# Shaping a minibinder for a tRNA-binding domain

How can a small protein grip a surface where charged side chains, exposed loop backbone and nonpolar patches lie side by side? Covering nonpolar atoms tends to help, but polar groups taken out of water need new partners. This is the problem posed by our target, a tRNA-binding domain-containing protein from Geotrichum candidum.

Target sequence: MVDLRVGHIIKAIKHPDADSLYVSTIDMGDETGPRTVCSGLVNHIPLEEMQDRLVVVVANLKPVKMRGIKSAAMVLCAANDTSVEFVNPPEGSQPGERLFFETYNTSEPEPVLSPKRKIWETLQPGFTTNEQREVVFRKNGDEERKLVNKDGARCLTSSLANVPVR

Starting binder, 66 residues: GEEEEEEEALLRQIRMFLEDIFKFLEENGDDEDEDEESDYANLQGHFPFLSDETIELIRRLWRRRQ

Here is the predicted structure of the unmutated complex.
Amino acid sequence: MVDLRVGHIIKAIKHPDADSLYVSTIDMGDETGPRTVCSGLVNHIPLEEMQDRLVVVVANLKPVKMRGIKSAAMVLCAANDTSVEFVNPPEGSQPGERLFFETYNTSEPEPVLSPKRKIWETLQPGFTTNEQREVVFRKNGDEERKLVNKDGARCLTSSLANVPVR
Amino acid sequence: GEEEEEEEALLRQIRMFLEDIFKFLEENGDDEDEDEESDYANLQGHFPFLSDETIELIRRLWRRRQ
């Protein structure tokens, strides 16, 4: 369903026409090359911390425009009222590696999710970090499922536990 | 009222982002293949510090500007 992948922010700059946006060039393993992604993270994450880092991306949402620049993916973050942190892929991850919630790795994600199906809107409220800072999905009070790579290694935040991921 | 004071406090917290938030809604709201819920979910994902309460406030303010 949702295409969650490891991404590598090659470079980020402040958006030339917006005070609150970064524009990042992110390698997601595509043969066509890196994608441009915009994020409203100015004042929450210092520009130097954006650079040359691994992130988790949602790679199959319909692109949006952000102050005239096309944003072709979404960088997954954990956040509360005062803090934002990136979700960290497992150590040693490479751009383009797929990530799965446990037991959901048997289906290929769609190339682009149709907004009319409301897949992201339906699933995202179940994305959180647990007490151990692991990114998990939980639906309707069911057992939580950890976000992992093909080897079962987990995605963690640096400090934010028990918060939404979006 | 107390509710208005809470709303003004939320708006102050996001003031530097408001212009870019409203522009996002303007730029992406005319797509006939998307509905309002998709726009706000995308907004929240691109500005992940926005709480659900703040998103609802933004929704009300945007509707008034329409």

All structures and binding changes here come from a model's predictions, not from measurement. Each design is built on the best one so far, called the reference, and replaces it only if favored.

## 1. H46R

Problem: What happens when H46R puts arginine in the binder's second helix?

Solution: The calculation is indifferent. R46 keeps histidine's backbone hydrogen bond with target G40 and its packing against M66 and M74. It also reaches target V64, without evident benefit.

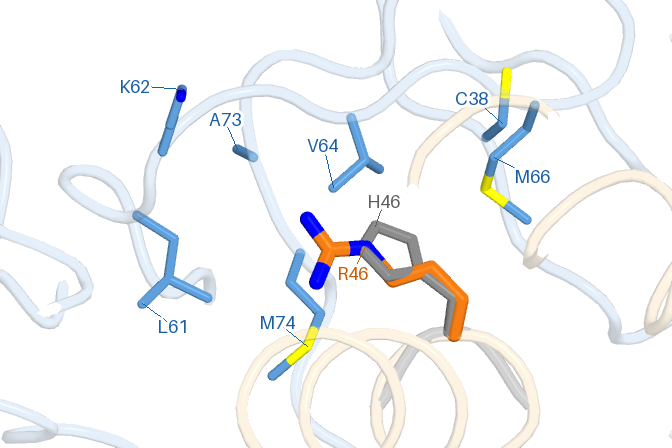
H46R near target V64, M66 and M74, with the old side chain gray, the new one orange and target residues blue. Only one of the repeated predictions is pictured each time, with dashes for its possible hydrogen bonds; the text counts only contacts that most of the models share.

## 2. E27A

Problem: How does E27A, in the first helix, fare?

Solution: It is disfavored by the calculation. Glutamate lies against target K65 and R67 and hydrogen bonds to the backbone of R67 and G68. Alanine only grazes K65, so the lost bonds probably explain the cost.

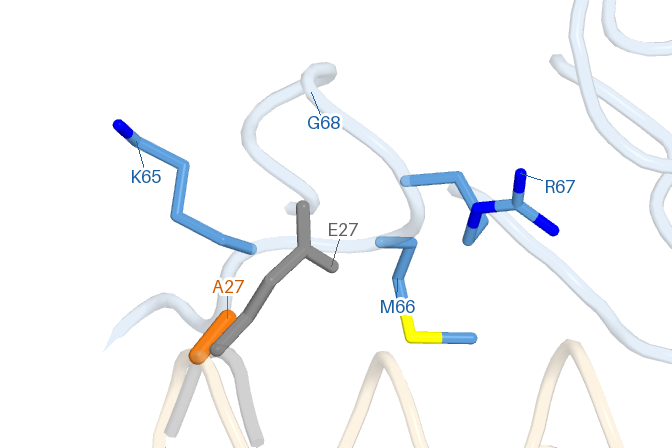
E27A beside target K65, R67 and G68.

## 3. M16R and E27W

Problem: What do M16R and E27W do together in the first helix?

Solution: The calculation strongly disfavors them. R16 trades packing on target S20 and N43 for a salt bridge with D19. W27 covers the target loop from K65 to G68 but lacks glutamate's hydrogen bonds, and binder E19 loses its salt bridge to target R67. Either mutation could contribute.

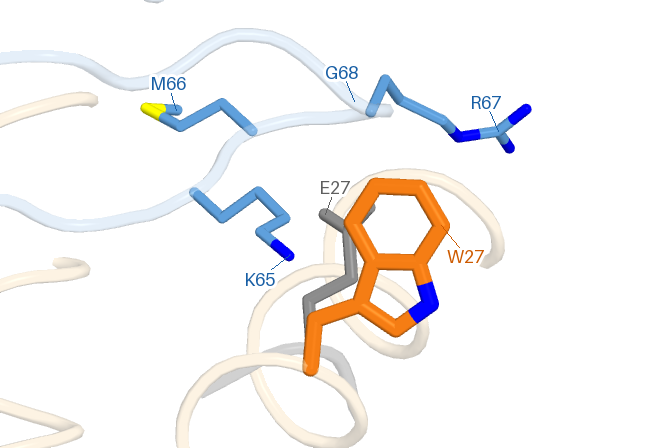
E27W beside target K65, M66, R67 and G68.

## 4. Q44D

Problem: What follows from Q44D, a shorter, acidic residue in the second helix?

Solution: This design is heavily disfavored. Q44 rests against target R166, but with aspartate the model cannot place the binder reliably, leaving no contacts to explain the result.

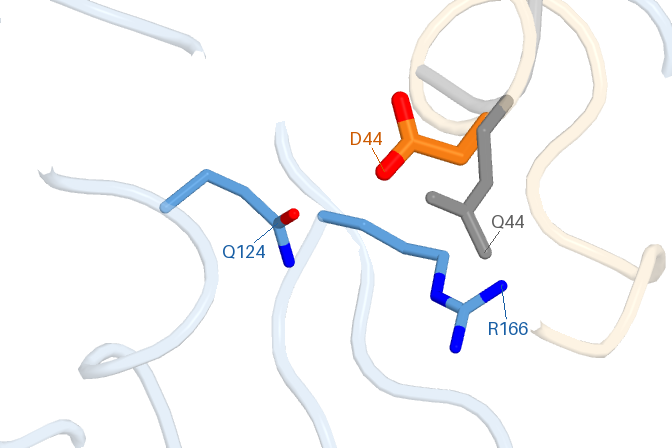
Q44D near target Q124 and R166.

## 5. Q13K and Y40F

Problem: How do Q13K and Y40F, in the first and second helices, compare with the reference?

Solution: They come out about level. Neither position holds a consistent target contact before or after. Gains elsewhere, including a salt bridge from binder D33 to target K116, bring no net advantage.

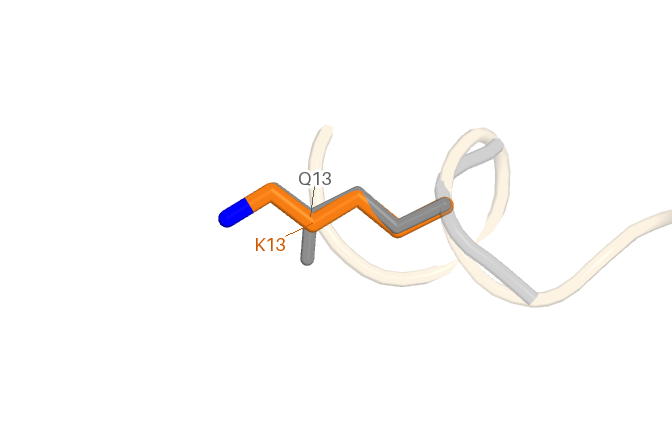
Q13K, with no target residue close enough to draw.

## 6. N42R

Problem: What comes of lengthening a second-helix side chain with N42R?

Solution: The calculation favors it, and N42R is carried forward. Asparagine touches target V64, whereas arginine lies against L61 and hydrogen bonds to the backbone of K62. Its reach probably lets it satisfy a backbone carbonyl that asparagine misses.

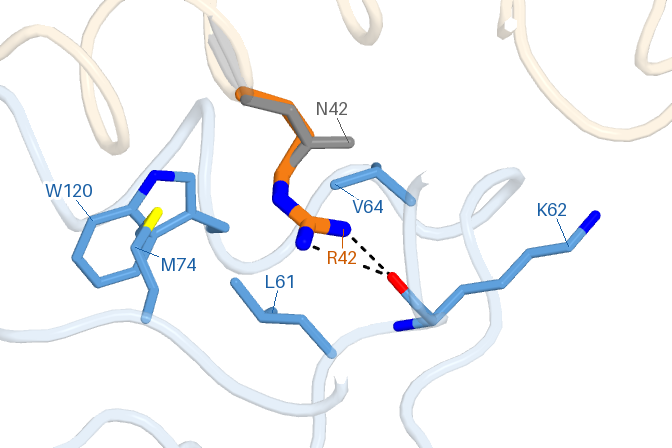
N42R among target L61, K62 and V64.

## 7. E27R

Problem: What if E27R reverses a charge in the first helix?

Solution: The reversal is disfavored. Arginine contacts target K65 and bonds to its backbone, but gives up the hydrogen bonds to R67 and G68. A carboxylate can accept bonds from backbone amides while arginine cannot, a likely explanation that also fits alanine and tryptophan.

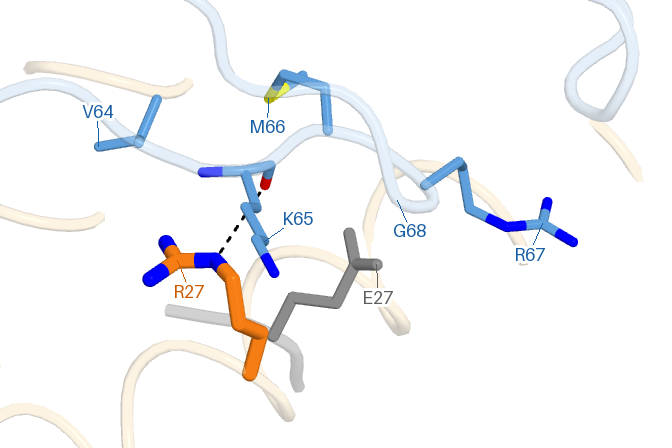
E27R beside target K65, R67 and G68.

## 8. E34F

Problem: How does an aromatic ring, introduced by E34F, fare in the loop between these helices?

Solution: E34F is favored by the calculation and joins N42R in the reference. Glutamate touches only target P115, while phenylalanine also meets K62 and V64. The ring plausibly shelters a nonpolar patch formed by proline, valine and the hydrocarbon stem of lysine.

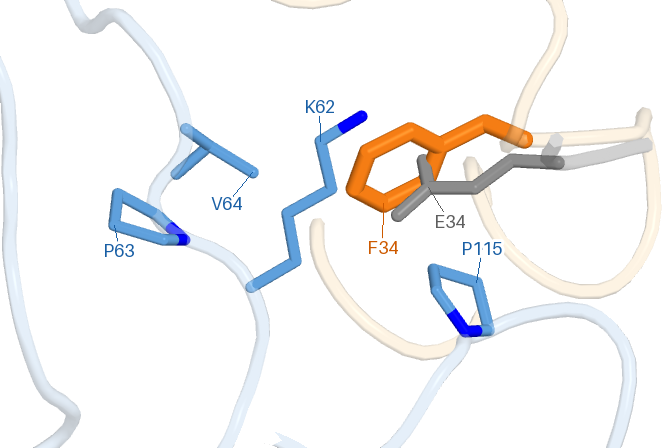
E34F near target K62, V64 and P115.

## 9. R42Q and F47L

Problem: What results from pairing R42Q with F47L, just past the second helix?

Solution: The pair is strongly disfavored. Q42 retains arginine's contacts with target L61 and K62 and adds V64. L47 keeps target G40 but loses the ring's contacts with L21 and M66. That lost packing is the likelier cause, though neither mutation is tested alone.

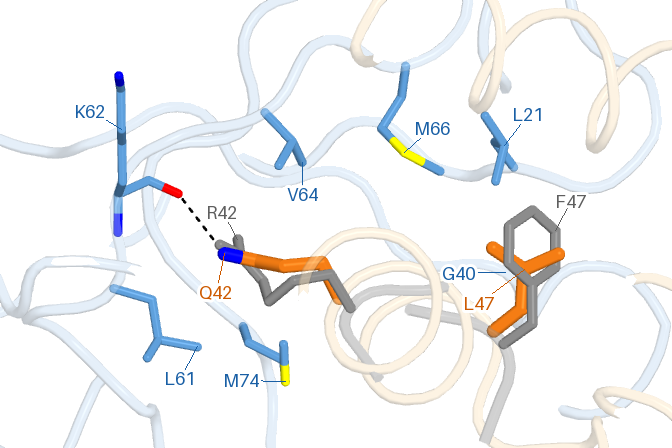
R42Q and F47L with target L21, G40, L61, K62 and M66.

## 10. S51Y

Problem: What does S51Y do in the loop after the second helix?

Solution: The calculation disfavors it. Serine skims target D81 and R166, whereas tyrosine settles against N80 and D81 and bonds to the D81 backbone. However, binder M16 loses target S20 and binder E19 loses its bridge to target R67, which may outweigh the local gain.

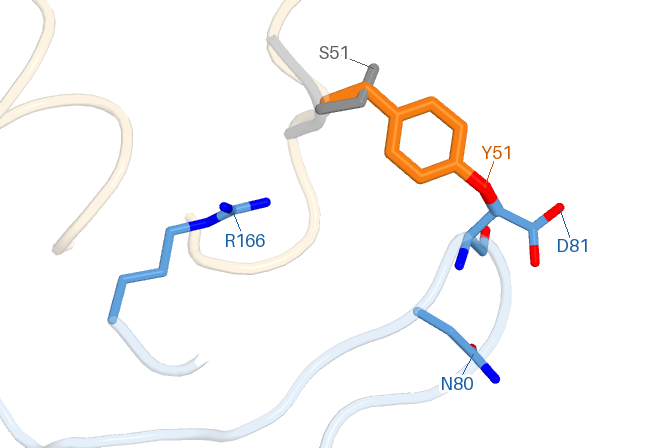
S51Y near target N80, D81 and R166.

## 11. H46F

Problem: How does H46F, exchanging a polar ring for a nonpolar one, turn out?

Solution: Phenylalanine is disfavored. It keeps the backbone bond with target G40 and touches C38, V64, M66 and S71, but loses histidine's M74 contact and hydrogen bond to the C38 backbone. Since arginine is tolerated here, this spot may prefer a polar side chain.

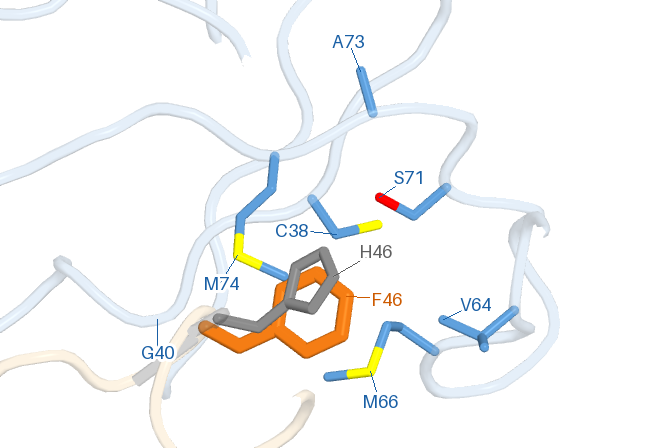
H46F among target C38, G40, M66, S71 and M74.

## 12. N28D

Problem: What is the effect of turning a first-helix amide into an acid with N28D?

Solution: The calculation favors the reference over this design. Asparagine sits against target V64 and hydrogen bonds to the K65 backbone, while aspartate merely brushes V64. The two are similar in size, suggesting that the amide's ability to donate a hydrogen bond matters.

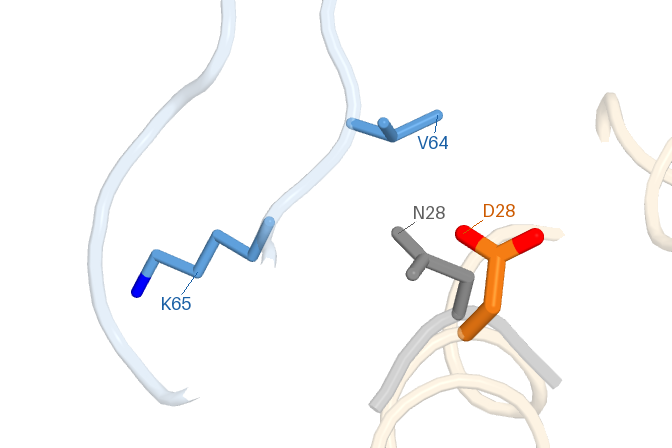
N28D beside target V64 and K65.

## 13. F17S

Problem: What happens when F17S removes a ring from the first helix?

Solution: Predicted binding hardly changes. Phenylalanine contacts target S20, G40 and H44, while serine only just reaches S20 and N43. The ring appears dispensable, for reasons the contacts do not reveal.

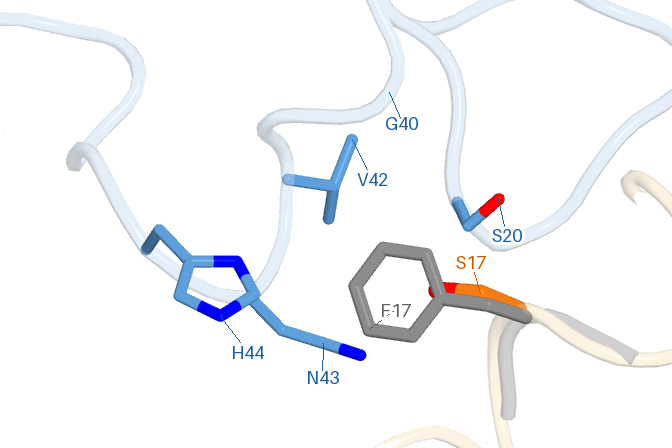
F17S near target S20, G40, N43 and H44.

## 14. P48W

Problem: How does P48W fare in the loop following the second helix?

Solution: It is sharply disfavored by the calculation. Proline nestles against target L41 and C77, and its backbone hydrogen bonds to R166. Tryptophan loses all of this and touches only target G40. Proline's compact, rigid ring probably both fits the surface and shapes the binder loop.

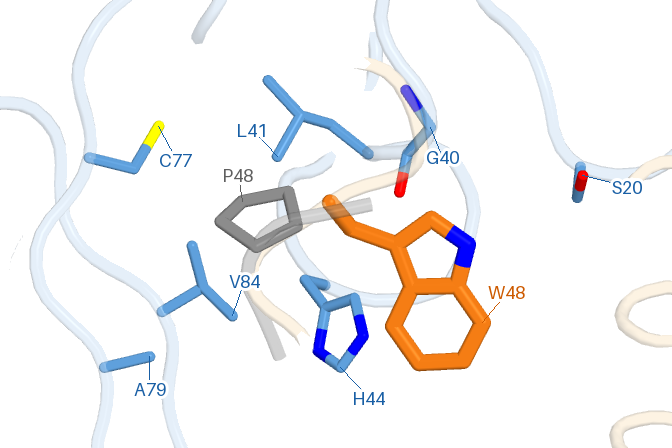
P48W among target G40, L41 and C77.

## 15. S38V and A41S

Problem: What do S38V and A41S do in the second helix?

Solution: The pair is neither favored nor disfavored. V38 exchanges a hydrogen bond to target E121 for packing on P115, K118 and E121, and S41 touches E121 as alanine does. Binder R42 swaps its bond to target K62 for a salt bridge with E121. These trades may cancel.

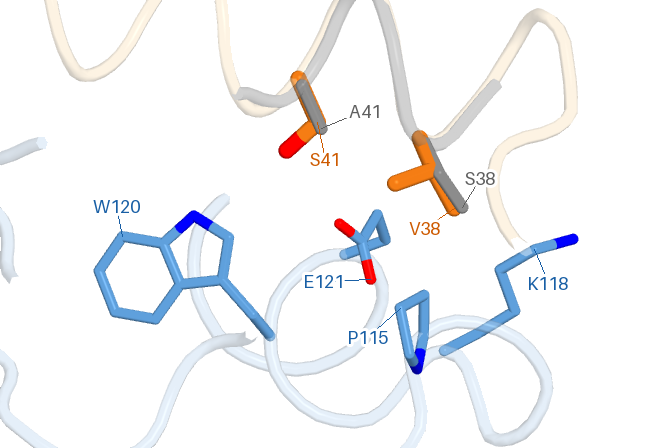
S38V and A41S near target P115, K118 and E121.

## 16. K23Q and F34I

Problem: What comes of combining K23Q in the first helix with F34I in the connecting loop?

Solution: The calculation disfavors the combination. Q23 still rests on target R67, while I34 keeps target K62 and P115 but loses V64. Poorer coverage of that patch would fit the earlier preference for phenylalanine over glutamate, although K23Q may contribute.

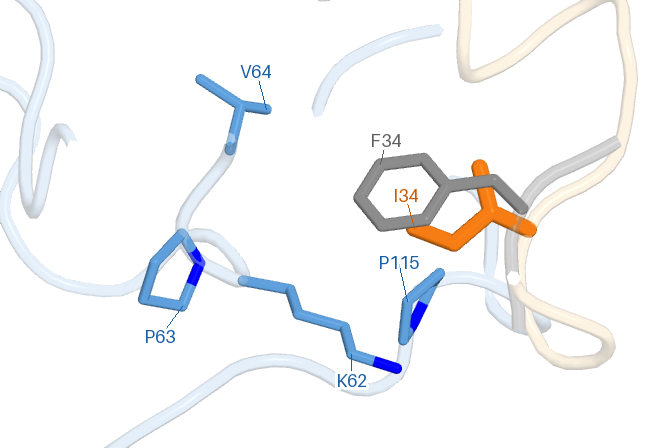
F34I near target K62, V64 and P115.

## 17. E19P and H46N

Problem: How do E19P in the first helix and H46N in the second fare together?

Solution: They are favored, and both enter the reference. P19 replaces a salt bridge to target R67 with a hydrogen bond from its own backbone. N46 keeps target G40, M66 and M74 but drops histidine's contacts with C38 and V64, and binder M16 gains target D19. These shifts do not clearly explain the gain, and neither mutation can be credited alone.

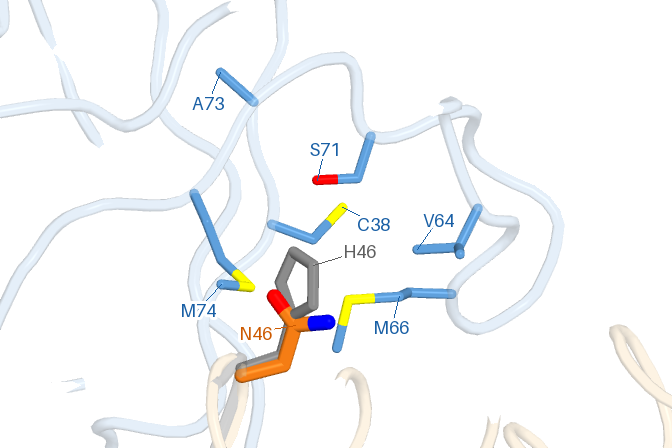
H46N among target C38, V64, M66 and M74.

## 18. K23A and A41R

Problem: What if K23A and A41R move a positive charge from the first helix to the second?

Solution: The calculation shows no clear preference. A23 touches target R67 as lysine does. R41 keeps alanine's contact with target E121 and adds packing and a hydrogen bond to Q124, perhaps too exposed to water to be worth much.

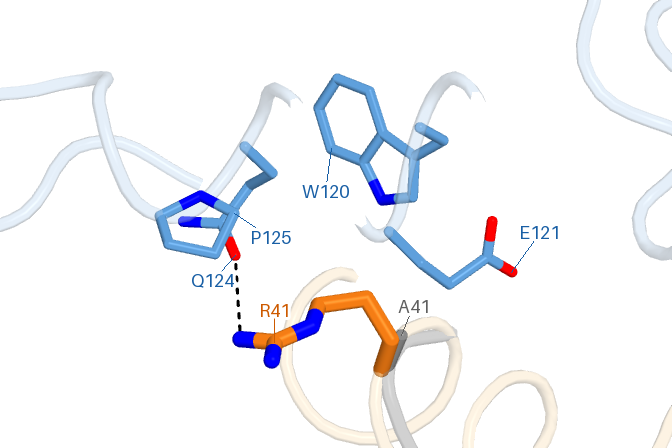
A41R near target E121 and Q124.

## 19. K23A and S38V

Problem: What happens when K23A is paired with S38V?

Solution: The result is roughly a tie. A23 again keeps target R67, while V38 trades serine's hydrogen bond to target E121 for packing on P115 and K118. Both positions seem to allow some variation.

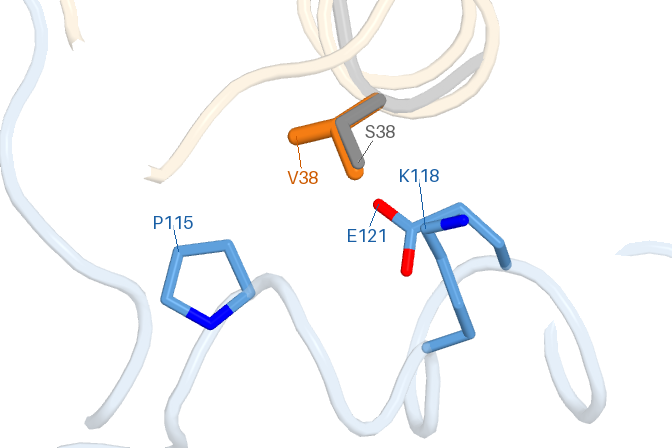
S38V near target P115, K118 and E121.

## What this target wants

The best design is design 17, which carries E19P, E34F, N42R and H46N. The calculation strongly favors it over the start and predicts its interface with confidence.

Final sequence: GEEEEEEEALLRQIRMFLPDIFKFLEENGDDEDFDEESDYARLQGNFPFLSDETIELIRRLWRRRQ

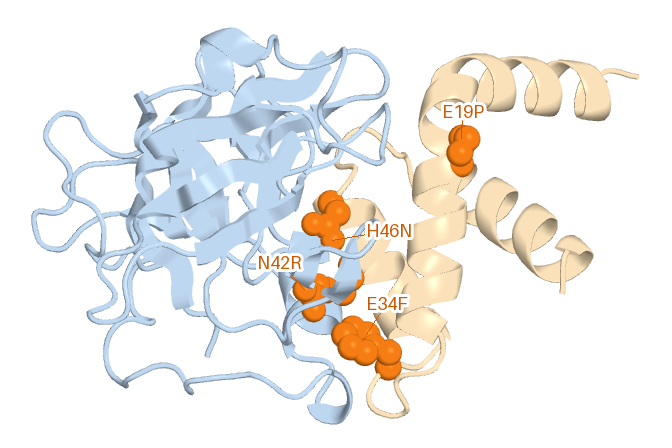
The final complex, with the target pale blue, the binder pale orange and side chains that differ from the start as orange spheres.

The predictions favor polar side chains matched to the target's exposed backbone: an acceptor at binder E27 for target R67 and G68, an amide at binder N28 for target K65, and a long donor at binder R42 for target K62. They also favor well-fitted nonpolar rings: binder F34 over target V64 and P115, binder P48 against target L41 and C77, and probably binder F47 against target L21 and M66.

Elsewhere on the binder, they support keeping Q44 and a polar residue at position 46, with asparagine favored alongside P19. Positions 13, 17, 23, 38, 40 and 41 appear more forgiving. The predictions argue against aspartate at 28 or 44, despite the target's nearby positive charges, and against replacing E27 or placing bulky aromatics at 46, 48 or 51, where new contacts come at the expense of existing ones.